Reading a minibinder's interface with a Lentisphaerota response regulatory domain

An arginine, long and positively charged, stands on a helix of this target, a response regulatory domain-containing protein from Lentisphaerota. The starting design, a 63-residue minibinder, laid its beta sheet across that helix and a neighbouring one. All structures and binding effects here were inferred by computation, and none was observed experimentally.

Target: MKKILILDDEKSLRFILRNIIERTGKYEIFESESLQEAVTLCKENKFDAIFLDHNVSDGVGWQIAEEIRRNPEPYGSPKIVGMSGSVPYNTDRKLFDFFMEKPFSACEIMPKISGILAESNMPPTGIDA

Starting binder: QPVEEFEATIDTKKGPREFDVAWFPDEGDPAAVAFDKETDEAYSFMNVENYDAVLRELREALQ

Backbone model:
């Protein structure tokens, strides 16, 4: 069963995302309200996809993306989805596979989430072509 | 897990539409997600404090 992490300190948004994700398939969904809790969960679990809010109570949630990308052995290579009210101009988009602006339209993001989660295993590199 | 689940039927110009609804009755920031049973289109709503508010928002989204 694929493991999904949602980091957002707003309970209503986590509820919305959980329900959308669950509609697309069967997953083991982990939720976090804080950066520190999310880091702990990432050390204990290799996630297939991670949804990261930009602002959380104890910092910038996107800092986890850099940590994961630098350290693939302990964390794996999850799909990383960034979430923000606006995308900062100088965002290092290479850290993320996808980006969602808040408030998001549920009907627009559900197909994207379905596609992300269908591809969430560590993909073949394509180097054997 | 959804806290409250129910079905809703909304009358539209194209006929009745049926939805699966999950409603989170949080005292601070209640929210809902509705899924069209035929198309699986998803609708989400913030600050929906009761059943009537959810139905009202869903009707408005479908007009």
């Amino acid at each position: 069963m694929k493991k999904i992490l949602i980091l957002d300190d707003e309970k209503s948004l986590r509820f919305i995302l959980r329900n959308i994700i669950e509609r697309t398939g069967k997953y083991e969904i982990f939720e976090s309200e804080s950066l520190q809790e999310a880091v702990t969960l990432c050390k204990e679990n290799k996630f297939d996809a991670i949804f990261l809010d930009h602002n959380v109570s104890d910092g910038v949630g996107w800092q986890i993306a850099e940590e994961i990308r630098r350290n693939p052995e302990p964390y794996g290579s999850p799909k990383i989805v960034g979430m923000s009210g606006s995308v900062p101009y100088n965002t290092d988009r290479k850290l993320f596979d996808f980006f969602m602006e808040k408030p998001f339209s549920a009907c627009e993001i559900m197909p994207k989430i379905s596609g992300i989660l269908a591809e969430s295993n560590m993909p073949p590199t394509g180097i054997d072509a | 897990q959804p806290v409250e689940e129910f079905e809703a039927t909304i009358d539209t110009k194209k006929g009745p539409r049926e939805f699966d609804v999950a409603w989170f009755p949080d005292e601070g920031d209640p929210a809902a997600v509705a899924f069209d049973k035929e198309t699986d289109e998803a609708y989400s709503f913030m600050n929906v404090e009761n059943y009537d508010a959810v139905l009202r928002e869903l009707r408005e989204a479908l007009q």

Swaps are always in the binder, and each variant was built on the running best, initially the starting design.

The first variant was Y43->M + S44->L, both on strand 4. Y43 grazed target A106, and S44 rested against target I16. This variant should bind far less tightly than the running best. L44 reached I16, F104, A106 and I109, and M43 still grazed A106, but binder A42 lost its A106 contact and its backbone hydrogen bond to target C107. The bulkier leucine may have propped the strand away.

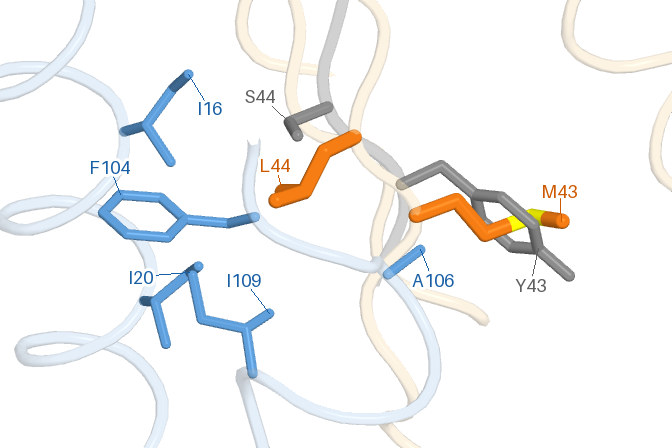
S44->L and Y43->M near target I16, F104, A106 and I109, with old side chains gray, new ones orange and target residues blue. Only one of the repeated predictions is pictured each time, with dashes for its possible hydrogen bonds; some don't hold up in repeat predictions, and the text doesn't count them.

Next came F35->V + D40->E + A42->M. F35, on strand 3, lay against target N19, R23 and M110. On strand 4, D40 formed a salt bridge with R23, and A42 met A106 and C107. The combination appeared severely detrimental to predicted binding. No reliable complex emerged, and removing a broad ring or crowding the alanine's spot could each be responsible.

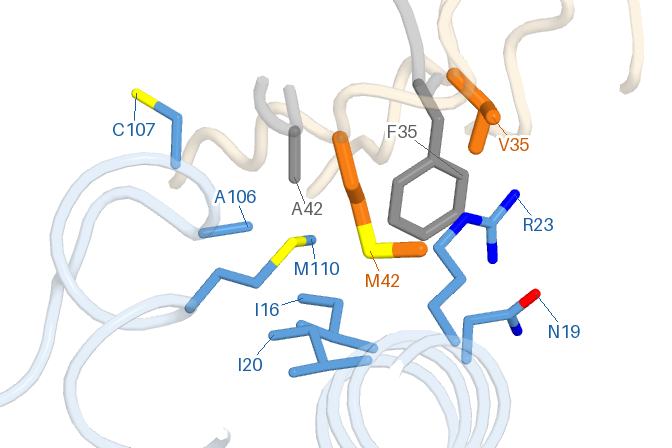
A42->M and F35->V beside target N19, R23, A106, C107 and M110.

P2->A + S44->E paired a loop proline that had no steady target contact with the serine facing target I16. Computed binding was much weaker, and the binder's placement was uncertain. I suspect the glutamate, since burying a charge against isoleucine is costly.

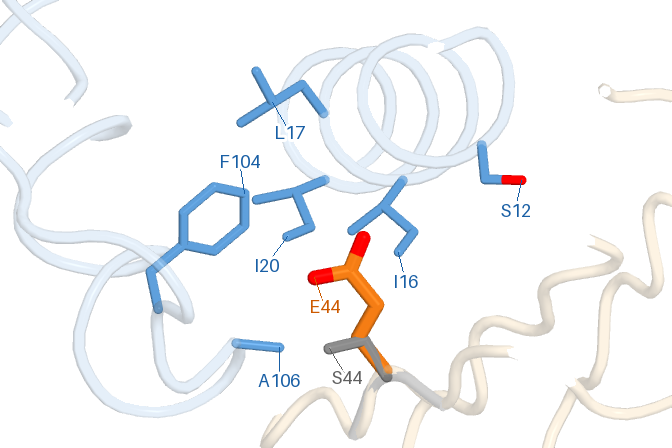
S44->E overlaid on the earlier pose, near target I16, I20 and F104.

Q1->R + A42->M changed the first residue, which had no lasting target contact, and the alanine beside target A106 and C107. The prediction classed it as strongly affinity-reducing, with no dependable pose. Methionine is the likelier culprit: backbones must come close to hydrogen-bond, which may leave little room for a side chain.

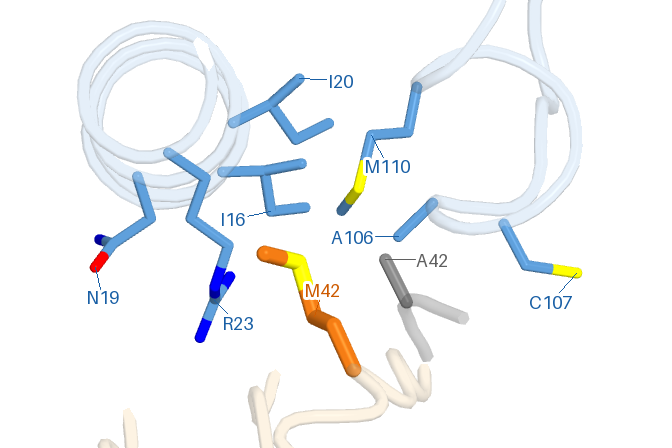
A42->M near target I20, A106, C107 and M110.

In A22->I + A31->F + D40->Q, strand 2's A22 had skimmed target F15 and N19, strand 3's A31 had sat against S12 and I16, and D40 had paired with R23. The modelled hold on the target loosened drastically. No clear pose remained, perhaps because larger side chains kept the sheet off the helix, though the lost salt bridge could also matter.

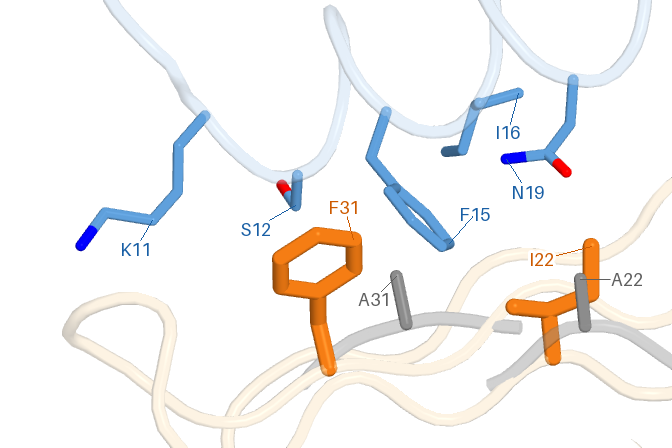
A31->F and A22->I facing target S12, F15, I16 and N19.

A31->K + D40->E revisited the alanine over target S12 and I16 and the aspartate paired with R23. This variant should bind much more weakly than the running best, and it could not be placed reliably. Lysine would bring length and charge to a close, partly greasy contact, while glutamate kept the acid but extended its reach.

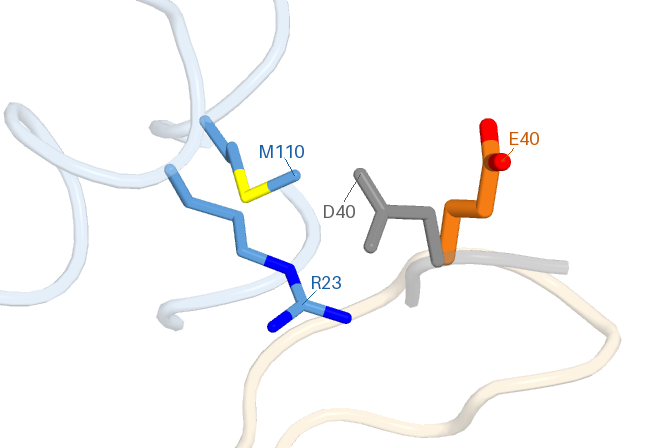
D40->E overlaid on the earlier pose, beside target R23 and M110.

P2->N + W23->L + V33->S involved the non-contacting proline, a strand 2 tryptophan that brushed target F15, and a strand 3 valine lying against I16 and N19. The set appeared highly damaging to computed binding, leaving the pose unresolved. Serine would cover I16 poorly, and losing the tryptophan might unsettle the binder's own fold.

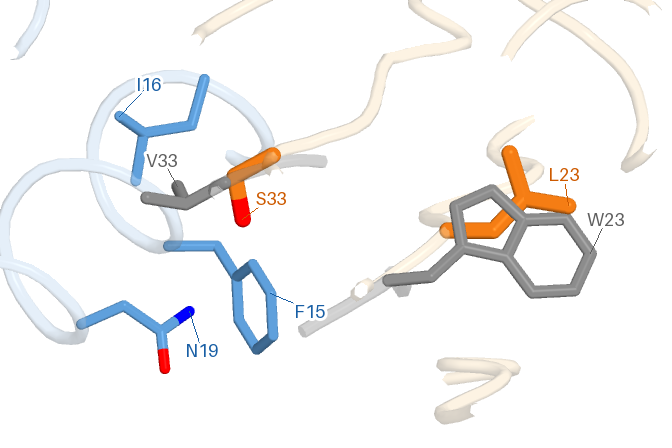
V33->S and W23->L near target F15, I16 and N19.

D26->N + F35->I altered a loop aspartate salt-bridged to target K11 and the ring spanning N19, R23 and M110. Far weaker binding was computed, without a trustworthy arrangement of the chains. Asparagine gives up the charge, and isoleucine, though hydrophobic, lacks a flat face to lay along an arginine. Either loss might explain it.

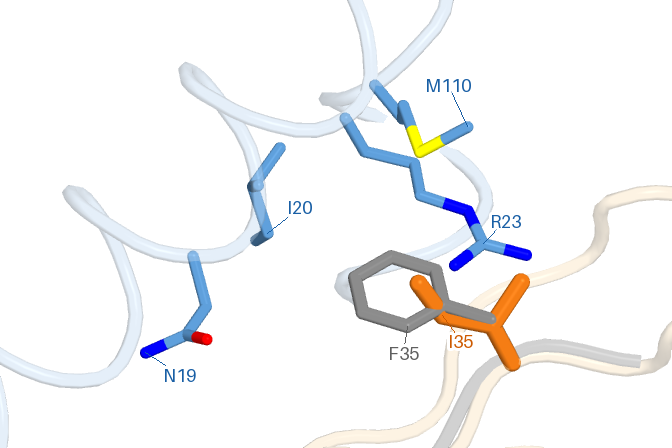
F35->I overlaid on the earlier pose, among target N19, I20, R23 and M110.

A32->Y + V33->K changed strand 3 neighbours: A32 had just reached target F15, while V33 covered I16 and N19. Predicted affinity fell sharply, and no convincing complex formed in the model. Lysine probably suited the nonpolar I16 surface badly, although the much larger tyrosine could have contributed.

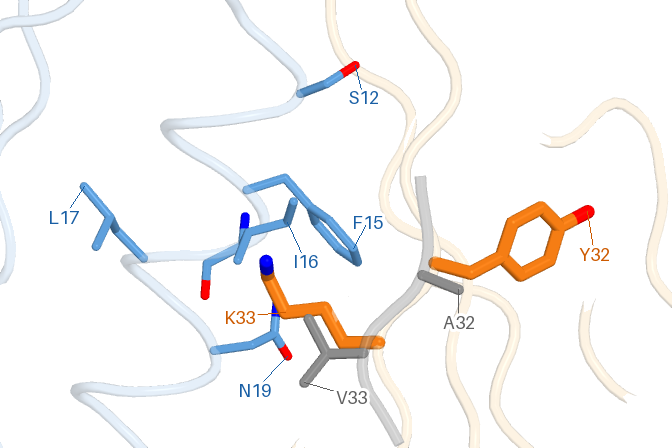
V33->K and A32->Y overlaid on the earlier pose, near target F15, I16 and N19.

A22->W + D29->H + F35->Q replaced the alanine skimming target F15 and N19, a loop aspartate hydrogen-bonded to S12, and the ring over N19, R23 and M110. The predicted grip slackened greatly, with no settled pose. Added bulk at 22 and lost hydrophobic surface at 35 are both plausible causes.

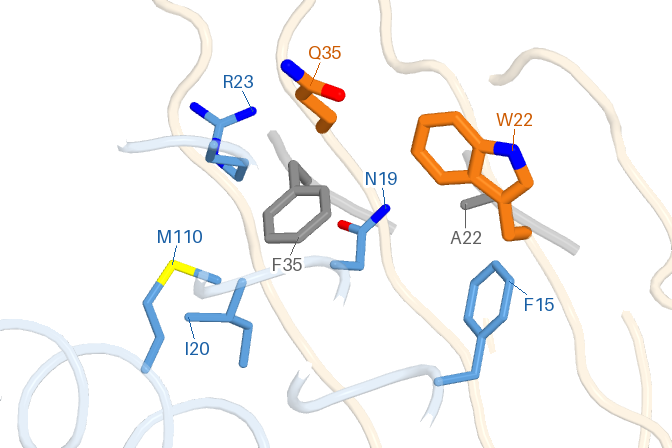
F35->Q and A22->W beside target F15, N19, R23 and M110.

With D29->E + A42->H + Y43->R, the old residues were the aspartate at target S12, the alanine at A106 and C107, and the tyrosine grazing A106. This variant should bind far less well than the running best. Its position was indeterminate. Histidine would fit the idea of crowding at 42, but its effect was not isolated.

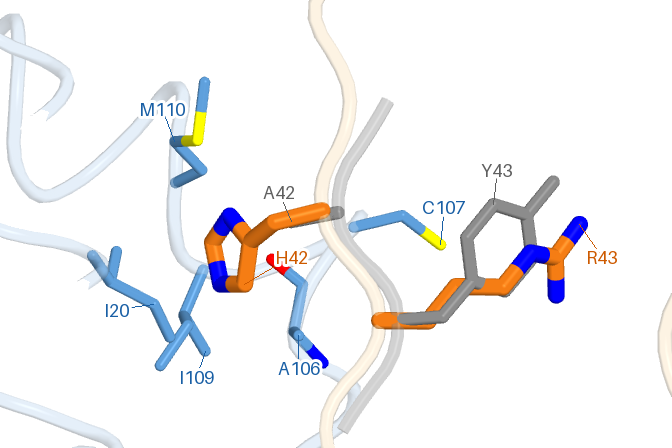
A42->H and Y43->R overlaid on the earlier pose, near target A106, C107 and M110.

P2->F + D29->E + A31->F covered the non-contacting proline, the aspartate bonded to target S12, and the alanine against S12 and I16. The swaps looked very harmful to modelled binding and yielded no firm pose. A ring at 31 may simply be too large, and the longer acid at 29 might also be repelled by target E10.

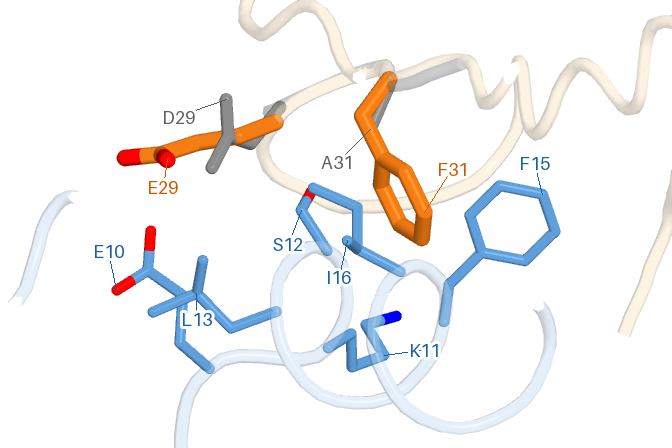
A31->F and D29->E overlaid on the earlier pose, near target E10, S12 and I16.

D40->N + Y43->F changed the aspartate salt-bridged to target R23 and the tyrosine at the edge of A106. Computed binding was tighter, and this became the running best. N40 hydrogen-bonded to R23, while F43 still only grazed A106. Asparagine keeps aspartate's length, unlike the glutamate and glutamine tried earlier, so reach may matter more than charge here. The contacts do not explain the gain, which could belong to either swap.

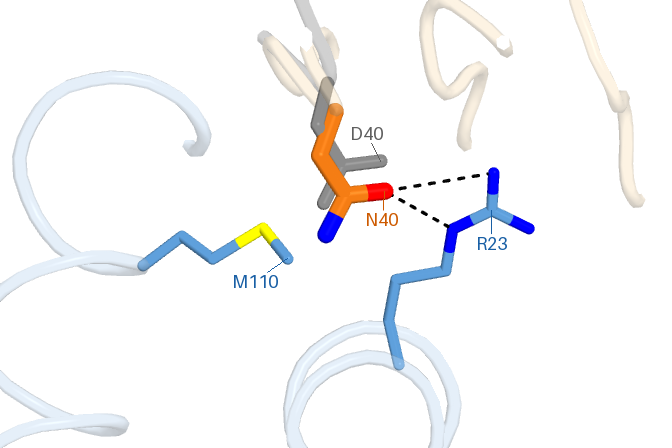
D40->N next to target R23 and M110.

On that background came A22->V + F35->Q + S44->L. A22 now rested against target F15, F35 touched N19, I20, R23 and M110, and S44 faced I16. The variant was predicted to be strongly affinity-reducing and had no reliable pose. It probably combined two liabilities, a missing ring and extra bulk under the sheet.

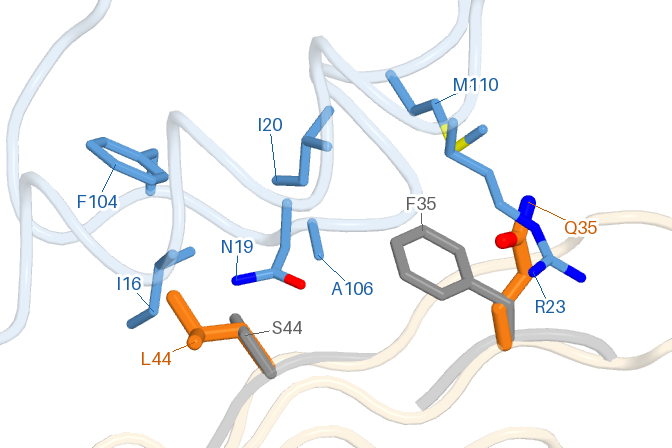
F35->Q and S44->L overlaid on the earlier pose, near target I16, N19, R23 and M110.

F24->K + M46->E replaced a strand 2 ring contacting target K11, S12 and F15 and a strand 4 methionine contacting S12 and L13. The modelled hold was about unchanged, so the running best stayed. K24 still lay against K11 and F15, E46 only brushed S12, L13 and I16, and binder A42 lost a contact with target M110. Lysine's hydrocarbon stem may have stood in for the ring, and these positions seemed comparatively forgiving.

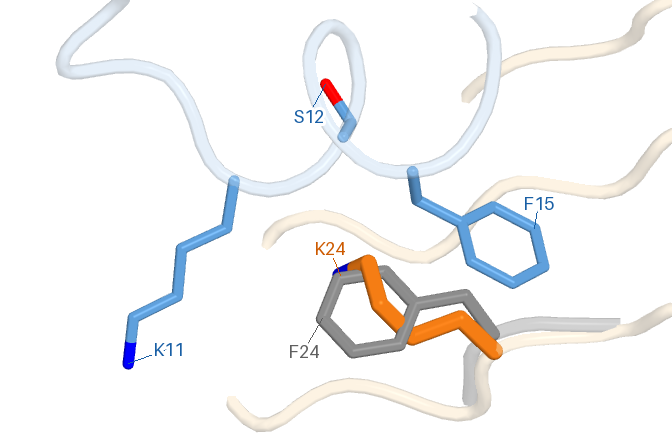
F24->K beside target K11, S12 and F15.

D20->L + D26->E + A42->N involved the strand 2 aspartate paired with target R23, the loop aspartate paired with K11, and the alanine touching A106 and M110 and bonded to C107. This variant should bind much less tightly than the running best. No credible pose was found. Leucine cannot form a salt bridge, and asparagine again enlarged position 42.

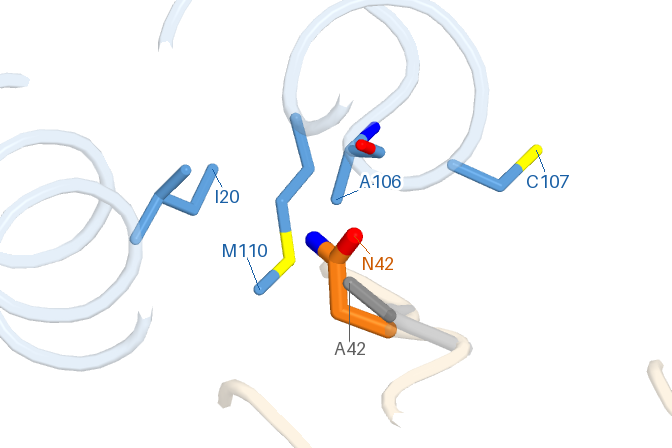
A42->N overlaid on the earlier pose, near target A106, C107 and M110.

In F24->L + D29->K + E60->A, F24 had touched target K11, S12 and F15, D29 had hydrogen-bonded to S12, and E60, on the binder's helix, had no steady contact. The trio appeared beneficial to predicted binding and became the running best. L24 kept K11 and F15, and A60 stayed clear of the target. K29 made a backbone hydrogen bond to S12 and a new salt bridge with target E10. That charge pairing is an attractive explanation, though no variant tested it alone.

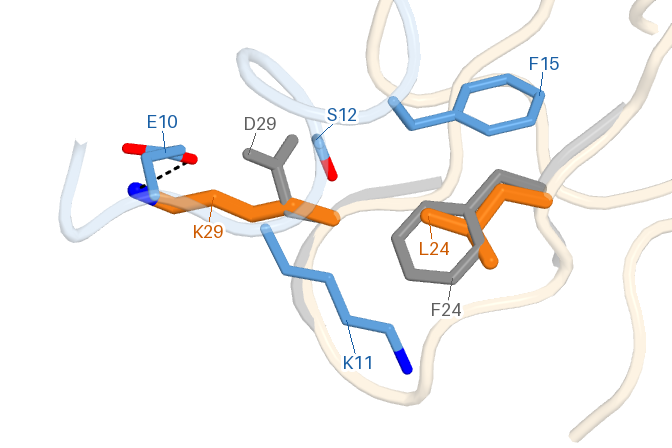
F24->L and D29->K with target E10, K11, S12 and F15.

L24->Y + K29->Q + A42->F changed the leucine against target K11 and F15, the lysine engaging E10 and S12, and the alanine at A106 and C107. Computed binding was far weaker. Y24 kept the same partners, while Q29 hydrogen-bonded to the backbone of K11 and S12 but lost E10. F42 touched I20, A106, I109 and M110 but no longer bonded to C107. The wider hydrophobic contact apparently could not make up for the lost salt bridge and backbone bond.

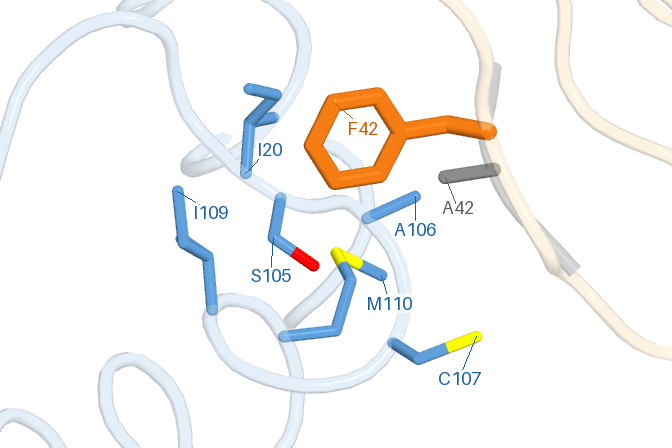
A42->F among target I20, A106, C107, I109 and M110.

D20->E + A32->I lengthened the acid paired with target R23 and enlarged the alanine skimming F15. Predicted affinity dropped, plainly but not drastically. E20 kept the salt bridge, and I32 lightly touched F15 and I16, so the contacts offer no clear reason.

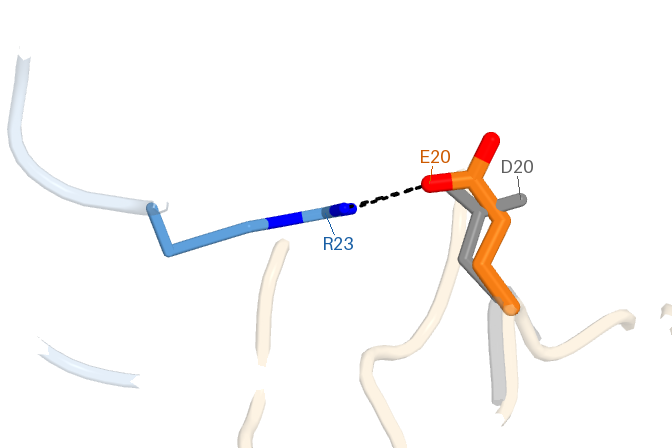
D20->E beside target R23.

The best design overall carried D40->N + Y43->F and F24->L + D29->K + E60->A. It was predicted to bind far better than the start, with a confidently modelled interface.

Final binder: QPVEEFEATIDTKKGPREFDVAWLPDEGKPAAVAFDKETNEAFSFMNVENYDAVLRELRAALQ

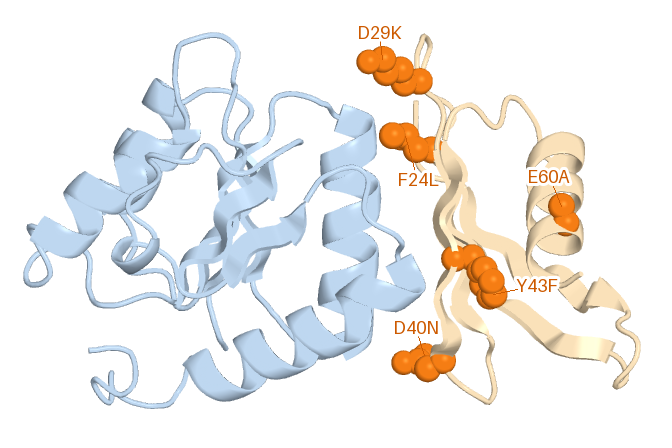
The final complex, with the target pale blue, the binder pale orange and side chains that differ from the start as orange spheres.

For this target, the predictions favor a sheet lying close against the helices. That means small binder residues at A22, A31 and S44, facing target F15 and I16, and compact, hydrophobic V33 over I16 and N19. Alanine is preferred at 42, where the backbone bonds to target C107. Binder F35 supplies a broad aromatic face for target N19, I20, R23 and M110, and the short polar side chains of D20 and N40 meet R23. At the other end, the predictions favor lysine at 29 for target E10 and a hydrocarbon surface such as L24 against K11 and F15, with some latitude there and at M46.

They argue against bulk at 31, 42 or 44, charges against target I16, and giving up the ring at 35. Most swaps were tested in groups, so these preferences remain inferences, but extra contacts did not pay off in the variants that lost the backbone bond to C107.